Target, a pyridoxamine 5'-phosphate oxidase family protein from Micrococcales: MTTRSNDHAVADRAAKIIRGAGYLSLATATPEEGPWAAQLQYAWFTNPFRLVVGSAVASRHFRDIATTGLAAATISTLPGTPHGLDGLQLRGPCWPLTGPELEATAPPFYAQMFPDAADAQAHALPLEELDGPGPQRLLACQPSEVWILDLDRWERDGVSARRALNIASIEDALGEVSADV

Starting design, a 65-residue minibinder: MNLSDEELMELLDFFEEEYKDSDEPKAFFAYNGARNAKKALKNGDYDQAAKIAEELLDYYLSTRR

A model of the two together, with the target as the first chain:
């Protein structure tokens, strides 16, 4: 009962961060060149939980992901808690969307980025520019791990620590709150 | 905006090239905008092309000193 209630509240916090931040910091690396970071606007989706960003093929983070298939990211808000920053740390597989996945993802991606339909249409690229020889891509990142600041532990013990989140709980929270707009 | 069609196209070409390979936070959408503004201008919709070009100029200047 108490544990389930706490998990729901933490998932609600994560969902508010995801919906509200608008930008993530993407961390990528290769053995040859070391770490890199980029700031990107993102859309989010569920079933499964994914973050999607637009990216030039020529960008360093794209080339790193093309090599490793992996990324980490932070999504932060200010002010987030009475004690300052709130945010998520996440990592998992990351890949360029092509073919049917791209076709399914691109329209709702632009709709999330531009709530006004005319603006979305004005900024959307044709799918052929996002695939094949096109110079741009949508990158999907599907977190396998998500972590959030453990506020209960901070309040109880004065310890600044993070706790792992259940991704299905995040998806449930995003579905509930997306209906509220 | 007091640009001729040719001058506006040159400005949009500049933004397209500036953002094509950029990793700035909004570069993807700036490139998208530049591409679509060029289409609007080629289709005779100067006002739409100029509107987007002004947005791009504002973004460009906001990221420079």
């Amino acid at each position: 009962m108490t544990t389930r209630s706490n998990d729901h509240a933490v998932a609600d916090r994560a969902a508010k961060i995801i919906r509200g931040a608008g930008y993530l910091s993407l961390a990528t690396a290769t053995p040859e060149e070391g770490p890199w970071a980029a700031q990107l606007q993102y859309a989010w989706f569920t079933n499964p939980f994914r973050l999607v960003v637009g990216s030039a093929v020529a960008s360093r983070h794209f080339r790193d992901i093309a090599t490793t298939g992996l990324a980490a990211a932070t999504i932060s808000t200010l002010p987030g808690t009475p004690h300052g920053l709130d945010g998520l740390q996440l990592r998992g597989p990351c890949w360029p969307l092509t073919g049917p996945e791209l076709e399914a993802t691109a329209p709702p991606f632009y709709a999330q980025m531009f709530p006004d339909a005319a603006d979305a249409q004005a900024h959307a690229l044709p799918l052929e520019e996002l695939d094949g020889p096109g110079p741009q891509r949508l990158l999907a990142c599907q977190p396998s791990e998500v972590w959030i600041l453990d506020l209960d532990r901070w309040e109880r013990d004065g310890v600044s620590a993070r706790r792992a989140l259940n991704i299905a709980s995040i998806e449930d929270a995003l579905g509930e709150v997306s209906a509220d707009v | 905006m007091n640009l001729s069609d040719e001058e506006l196209m040159e400005l949009l070409d500049f933004f397209e090239e500036e953002y094509k390979d950029s990793d700035e936070p909004k570069a993807f959408f700036a490139y998208n905008g530049a591409r679509n503004a060029k289409k609007a201008l080629k289709n005779g919709d100067y006002d739409q092309a100029a509107k987007i070009a002004e947005e791009l100029l504002d973004y460009y200047l906001s990221t420079r000193r």

The site spans target strands carrying Tyr23, Gly54, Gln136 and Leu138, helices carrying Phe109, Tyr110, His123 and Glu129, and loop residues such as Leu125. The binder lays its second helix across this largely nonpolar surface, with the end of helix 1 and the following loop alongside. All structures and binding effects here are calculated, and only experiments could confirm them. Each step edits the working design, the best one so far.

## Step 1: K20S/N32F

Binder Lys20 hydrogen-bonds through its backbone to target Gln136, while binder Asn32 bonds to target Tyr110 and the Leu125 backbone. K20S/N32F is predicted to reduce binding sharply. No reliable bound structure emerges. Phenylalanine cannot replace the asparagine's hydrogen bonds and may crowd the interface, though neither edit is tested alone.

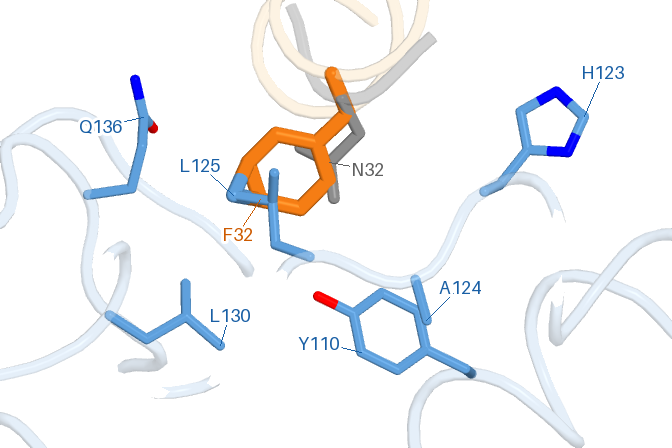
N32F near target Tyr110, His123 and Leu125, with the old side chain in gray, the new one in orange and target residues in blue. Each close-up shows one of several predicted models, with close polar atoms joined by dashes; the text goes by what most predictions agree on, which may be fewer bonds.

## Step 2: K20W/E24Y

Binder Lys20 changes again, together with loop residue Glu24, which only grazes target Gln39. Following K20W/E24Y, the binder is expected to bind about as tightly as the working design. Trp20 rests on target Ala58 but loses the Gln136 bond, and Tyr24 stays marginal. Binder Asn32 trades its hydrogen bonds for one to the target His123 backbone, so gains and losses may cancel. The edits are dropped.

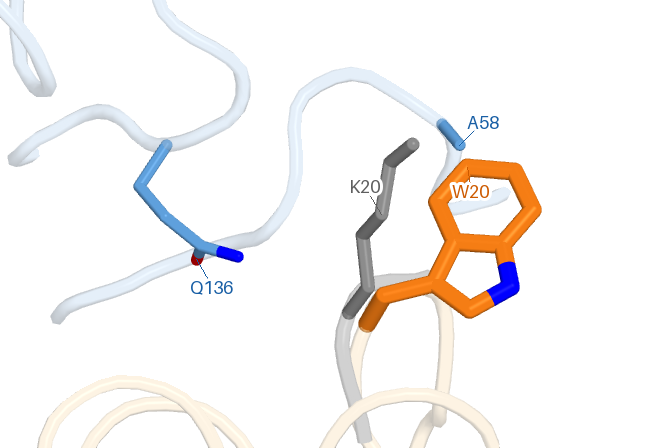
K20W with target Ala58 and Gln136.

## Step 3: D21L/G33E

Binder Asp21 lies in the loop against target Ala58, and Gly33 in helix 2 just reaches target Ala122 and His123. Predicted binding after D21L/G33E is much weaker. The complex is too uncertain to read contacts from. A charge forced close to the target at position 33 could be costly, as could disturbing the loop.

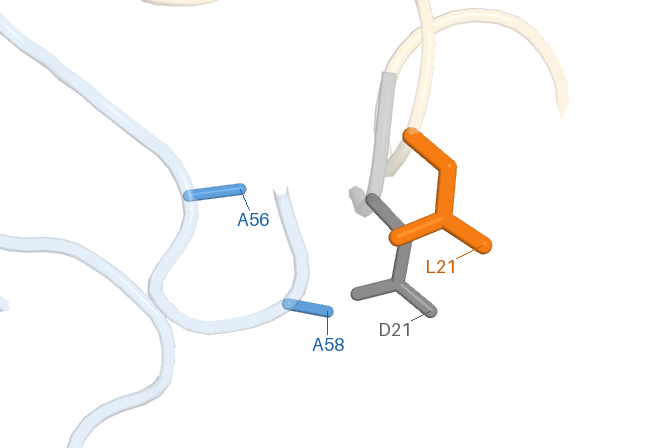
D21L beside target Ala56 and Ala58.

## Step 4: G33L/E55H

Binder Gly33 changes along with Glu55, a helix 3 residue that brushes target His123. The computed call for G33L/E55H is essentially no change. Leu33 settles against target Ala122 and His123, while His55 makes no lasting contact. There seems to be room at position 33, although filling it brings no net benefit in this pair. The starting design stays.

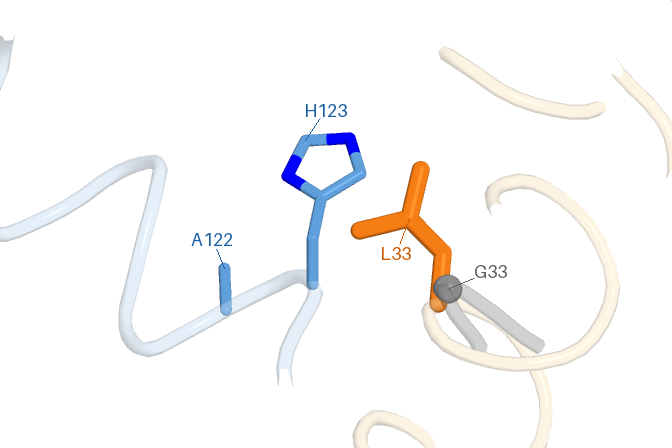
G33L with target Ala122 and His123.

## Step 5: K20F/N36D

The edit at binder Lys20 is paired with one at Asn36, which hydrogen-bonds from helix 2 to the backbone of target Ala122 and Ala124. The K20F/N36D variant is modelled to engage the target far less strongly than the working design. It has no dependable placement. Aspartate cannot donate hydrogen bonds to backbone carbonyls, which makes N36D the likelier cause, without proving it.

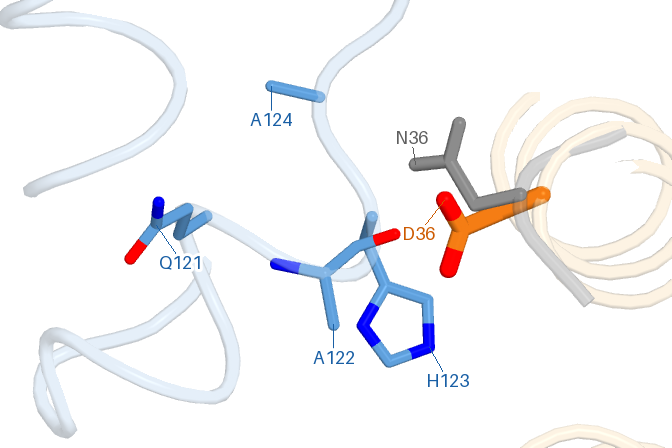
N36D beside target Gln121 through Ala124.

## Step 6: K20Y/P25S

Binder Lys20 is replaced together with loop residue Pro25, which sits against target Tyr23 and Gln39. If K20Y/P25S is tested, it is predicted to come out roughly level with the working design. Tyr20 keeps the backbone bond to target Gln136 and adds contact with Pro135, while Ser25 retains the proline's partners. Lost contacts at binder Asp21 and Asn32 may offset the addition. Neither edit is kept.

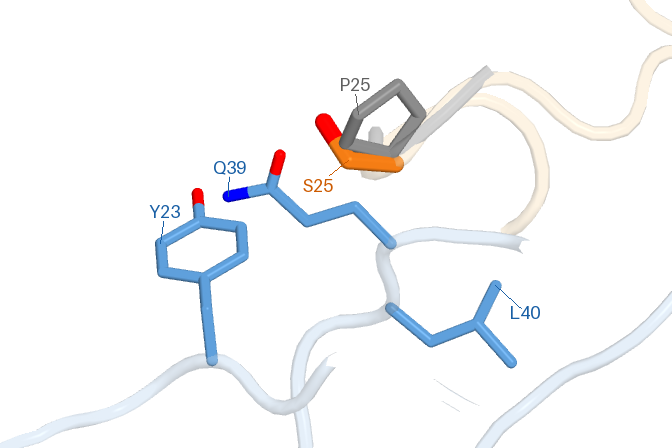
P25S with target Tyr23, Gln39 and Leu40.

## Step 7: K20A/I52L

Binder Lys20 contributes only its backbone bond, and Ile52 in helix 3 has no persistent target contact. K20A/I52L is predicted to improve binding, and the variant becomes the working design. Ala20 keeps the bond and meets target Pro135, while Leu52 skims target Ala122 and His123. Binder Tyr19 and Glu55 gain hydrogen bonds to target Gln136 and His123, respectively, and binder Lys39 forms a salt bridge with target Glu129. The pair may let the whole binder seat better.

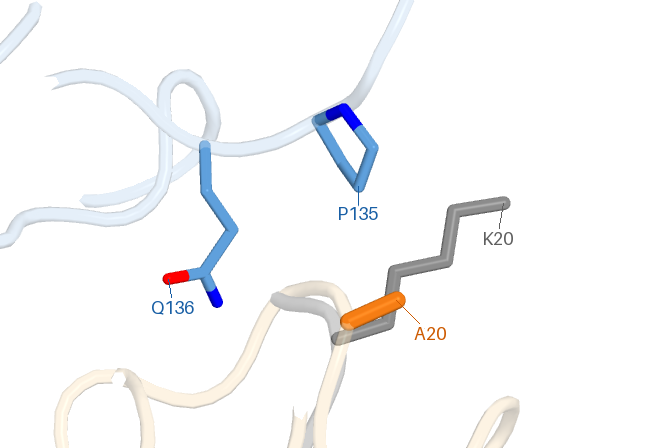
K20A with target Pro135 and Gln136.

## Step 8: A20H/Y31T

Binder Ala20 and helix 2 residue Tyr31 both touch target Pro135 and Gln136, and the tyrosine also covers target Leu125. Following A20H/Y31T, the binder is expected to bind far less tightly. His20 merely grazes target Ala56, and Thr31 reaches only Gln136. Threonine is probably too short to span the patch, though the lost backbone bonds from binder positions 19 and 20 may matter too.

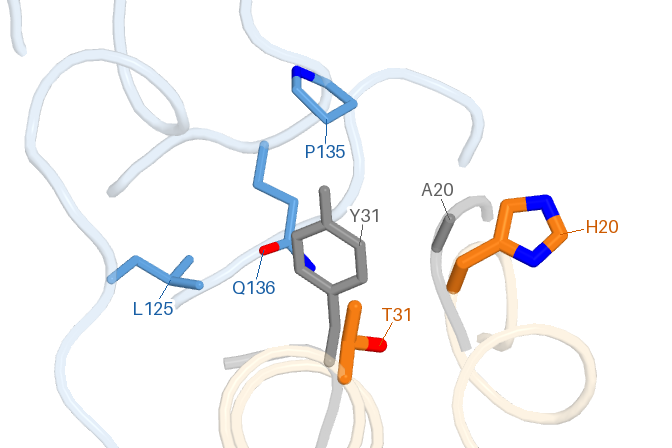
Y31T and A20H with target Leu125, Pro135 and Gln136.

## Step 9: A37G/L56I

Neither binder Ala37 in helix 2 nor Leu56 in helix 3 holds a contact with the target. Computed binding after A37G/L56I is stronger, and both edits carry forward. The new residues also stay off the target, but binder Leu52 now rests against target His123. A small adjustment between the helices is plausible, though the contacts explain little.

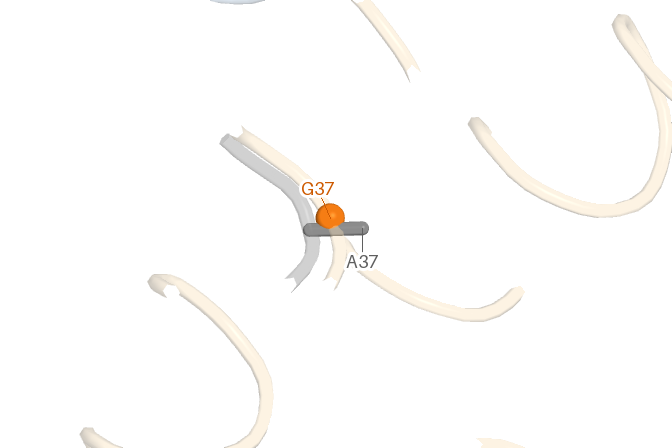
A37G, with no target residue near enough to draw.

## Step 10: Y19N/N32E

Binder Tyr19, in helix 1, bonds through its backbone to target Gln136, and Asn32 bonds to target Tyr110. The predicted call for Y19N/N32E is a large loss. Asn19 leaves the target. Glu32 keeps the Tyr110 bond, but binder Phe28 and Phe29 both lose their packing on that ring. A charge in this nonpolar patch may unsettle it, although Y19N could share the blame.

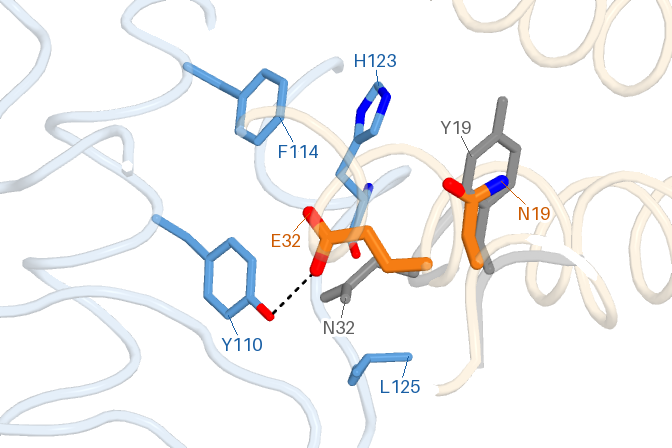
N32E and Y19N, with target Tyr110, Phe114, His123 and Leu125.

## Step 11: D23M/Y31I

Binder loop residue Asp23 lightly touches target Trp36, Gln39, Ser59 and His61, while Tyr31 covers target Leu125, Pro135 and Gln136. The D23M/Y31I variant is modelled to engage the target much less strongly than the working design. Met23 lies against Trp36, but Ile31 hardly reaches Gln136, and binder Tyr19 and Ala20 lose their backbone bonds. The resemblance to step 8 suggests that the Tyr31 ring supports this edge of the interface.

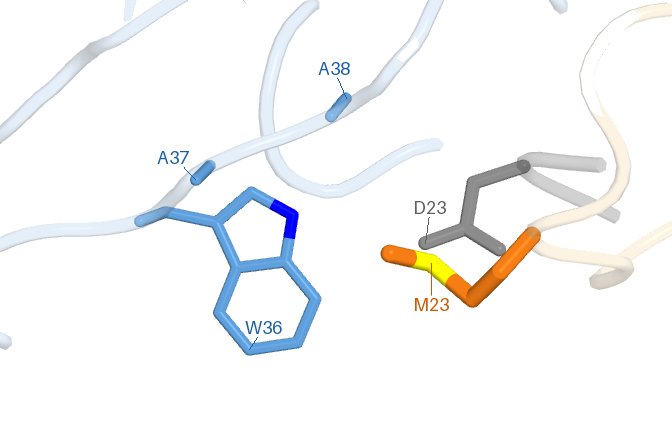
D23M near target Trp36, Ala37 and Ala38, with the old binder overlaid on the new pose.

## Step 12: F28N/N32F

Binder Phe28 projects from helix 2 among target Gly54, Phe109, Tyr110, Leu130, Gln136 and Leu138. A turn away, binder Asn32 bonds to Tyr110. If tested, F28N/N32F is expected to fall far behind the working design. Asn28 hydrogen-bonds to target Tyr110 and Gln136, and Phe32 packs widely, but the salt bridge from binder Lys39 disappears. The new contacts probably cannot repay removing a ring from a hydrophobic pocket.

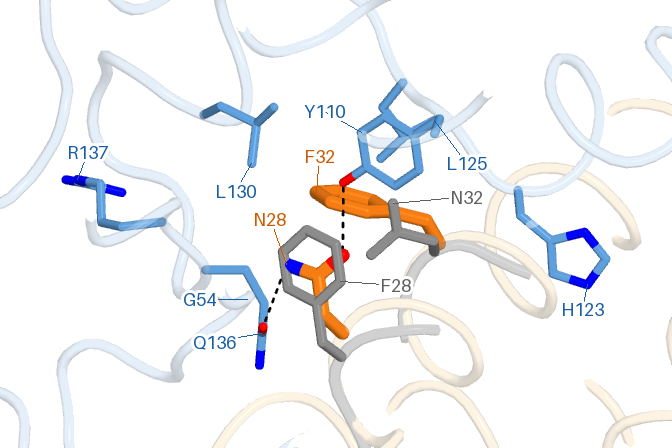
F28N and N32F among target Gly54, Tyr110, Leu125, Leu130 and Gln136.

## Step 13: K26G/K42A

In helix 2, binder Lys26 leans on target Tyr23, and Lys42 has no stable target partner. K26G/K42A is predicted to improve binding, and both edits join the working design. Neither new residue holds a target contact, so the contacts do not explain the gain. Less positive charge or more freedom at the start of the helix might contribute.

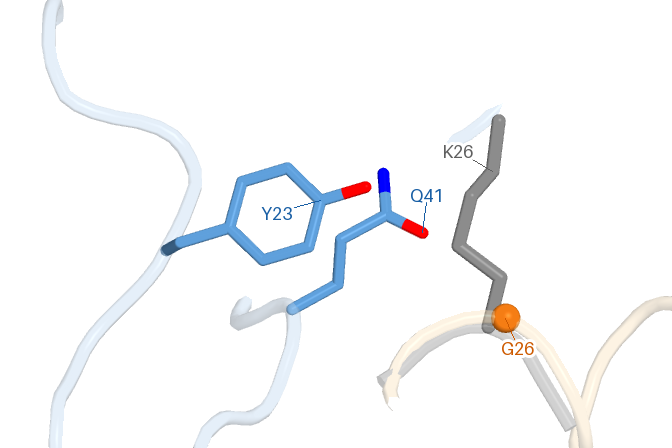
K26G with target Tyr23 and Gln41.

## Step 14: F28M/L52W

Binder Phe28 fills its pocket, and Leu52 lies against target His123. Following F28M/L52W, the binder is predicted to bind much less tightly. Met28 keeps target Gly54, Gln136 and Leu138 but misses Phe109, Tyr110 and Leu130. Trp52 shifts to target Ala122, and binder Asn32 loses its Tyr110 bond. The pocket seems to need aromatic shape as well as hydrophobicity, though the bulky tryptophan may also interfere.

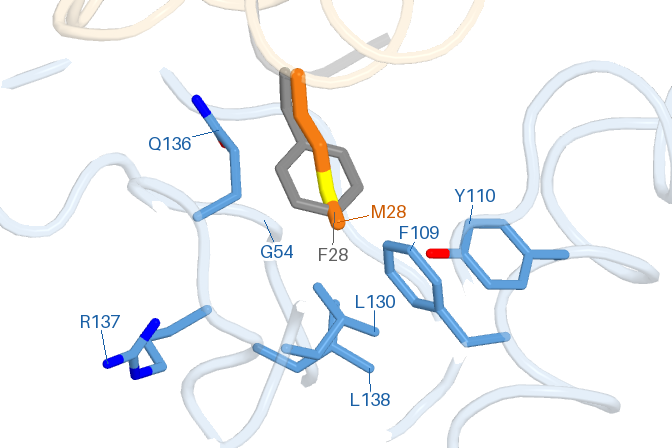
F28M among target Gly54, Phe109, Tyr110, Leu130 and Leu138.

## Step 15: A27L/K51R

Binder Ala27 in helix 2 has no regular target contact, while Lys51 in helix 3 forms a salt bridge with target Asp119. Modelled binding after A27L/K51R is weaker. Neither new residue holds on to the target, so the bridge is lost despite the conserved charge. Binder Phe28 also slips from target Tyr110 and Leu130, perhaps because its neighbour is now larger.

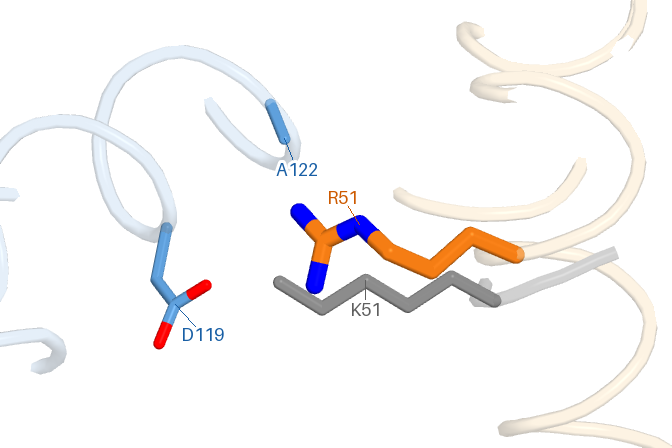
K51R with target Asp119 and Ala122.

## The resulting design

The best design comes from step 13 and carries K20A/K26G/A37G/K42A/I52L/L56I. It is predicted to bind far better than the start, with a confidently modelled interface.

Final sequence: MNLSDEELMELLDFFEEEYADSDEPGAFFAYNGARNGKKALANGDYDQAAKLAEEILDYYLSTRR

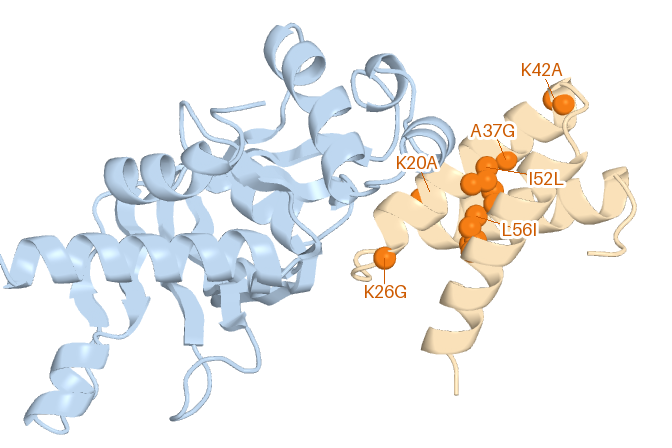
The final complex, with the target in pale blue, the binder in pale orange and side chains that differ from the start as orange spheres.

The predictions favor a helix with an aromatic centre. Binder Phe28 fills the pocket around target Phe109, Tyr110, Leu130 and Leu138. Binder Phe29 extends to target Met113 and Phe114, and binder Tyr31 spans target Leu125, Pro135 and Gln136. Neutral amides suit binder positions 32 and 36, where they bond to target Tyr110 and the Ala122 to Ala124 backbone, respectively.

At the rim, the favored design pairs binder Arg35 and Lys39 with target Glu129, and binder Lys51 with target Asp119. Binder Leu52 and Glu55 meet target His123. Alanine suffices at binder position 20, next to the Tyr19 backbone bond with target Gln136.

Every predicted gain leaves the central residues intact and changes the periphery. Because edits come in pairs, individual blame is an inference, but the predictions argue against removing the rings at binder positions 28 and 31, putting phenylalanine at 32, or placing acidic side chains at 32, 33 or 36.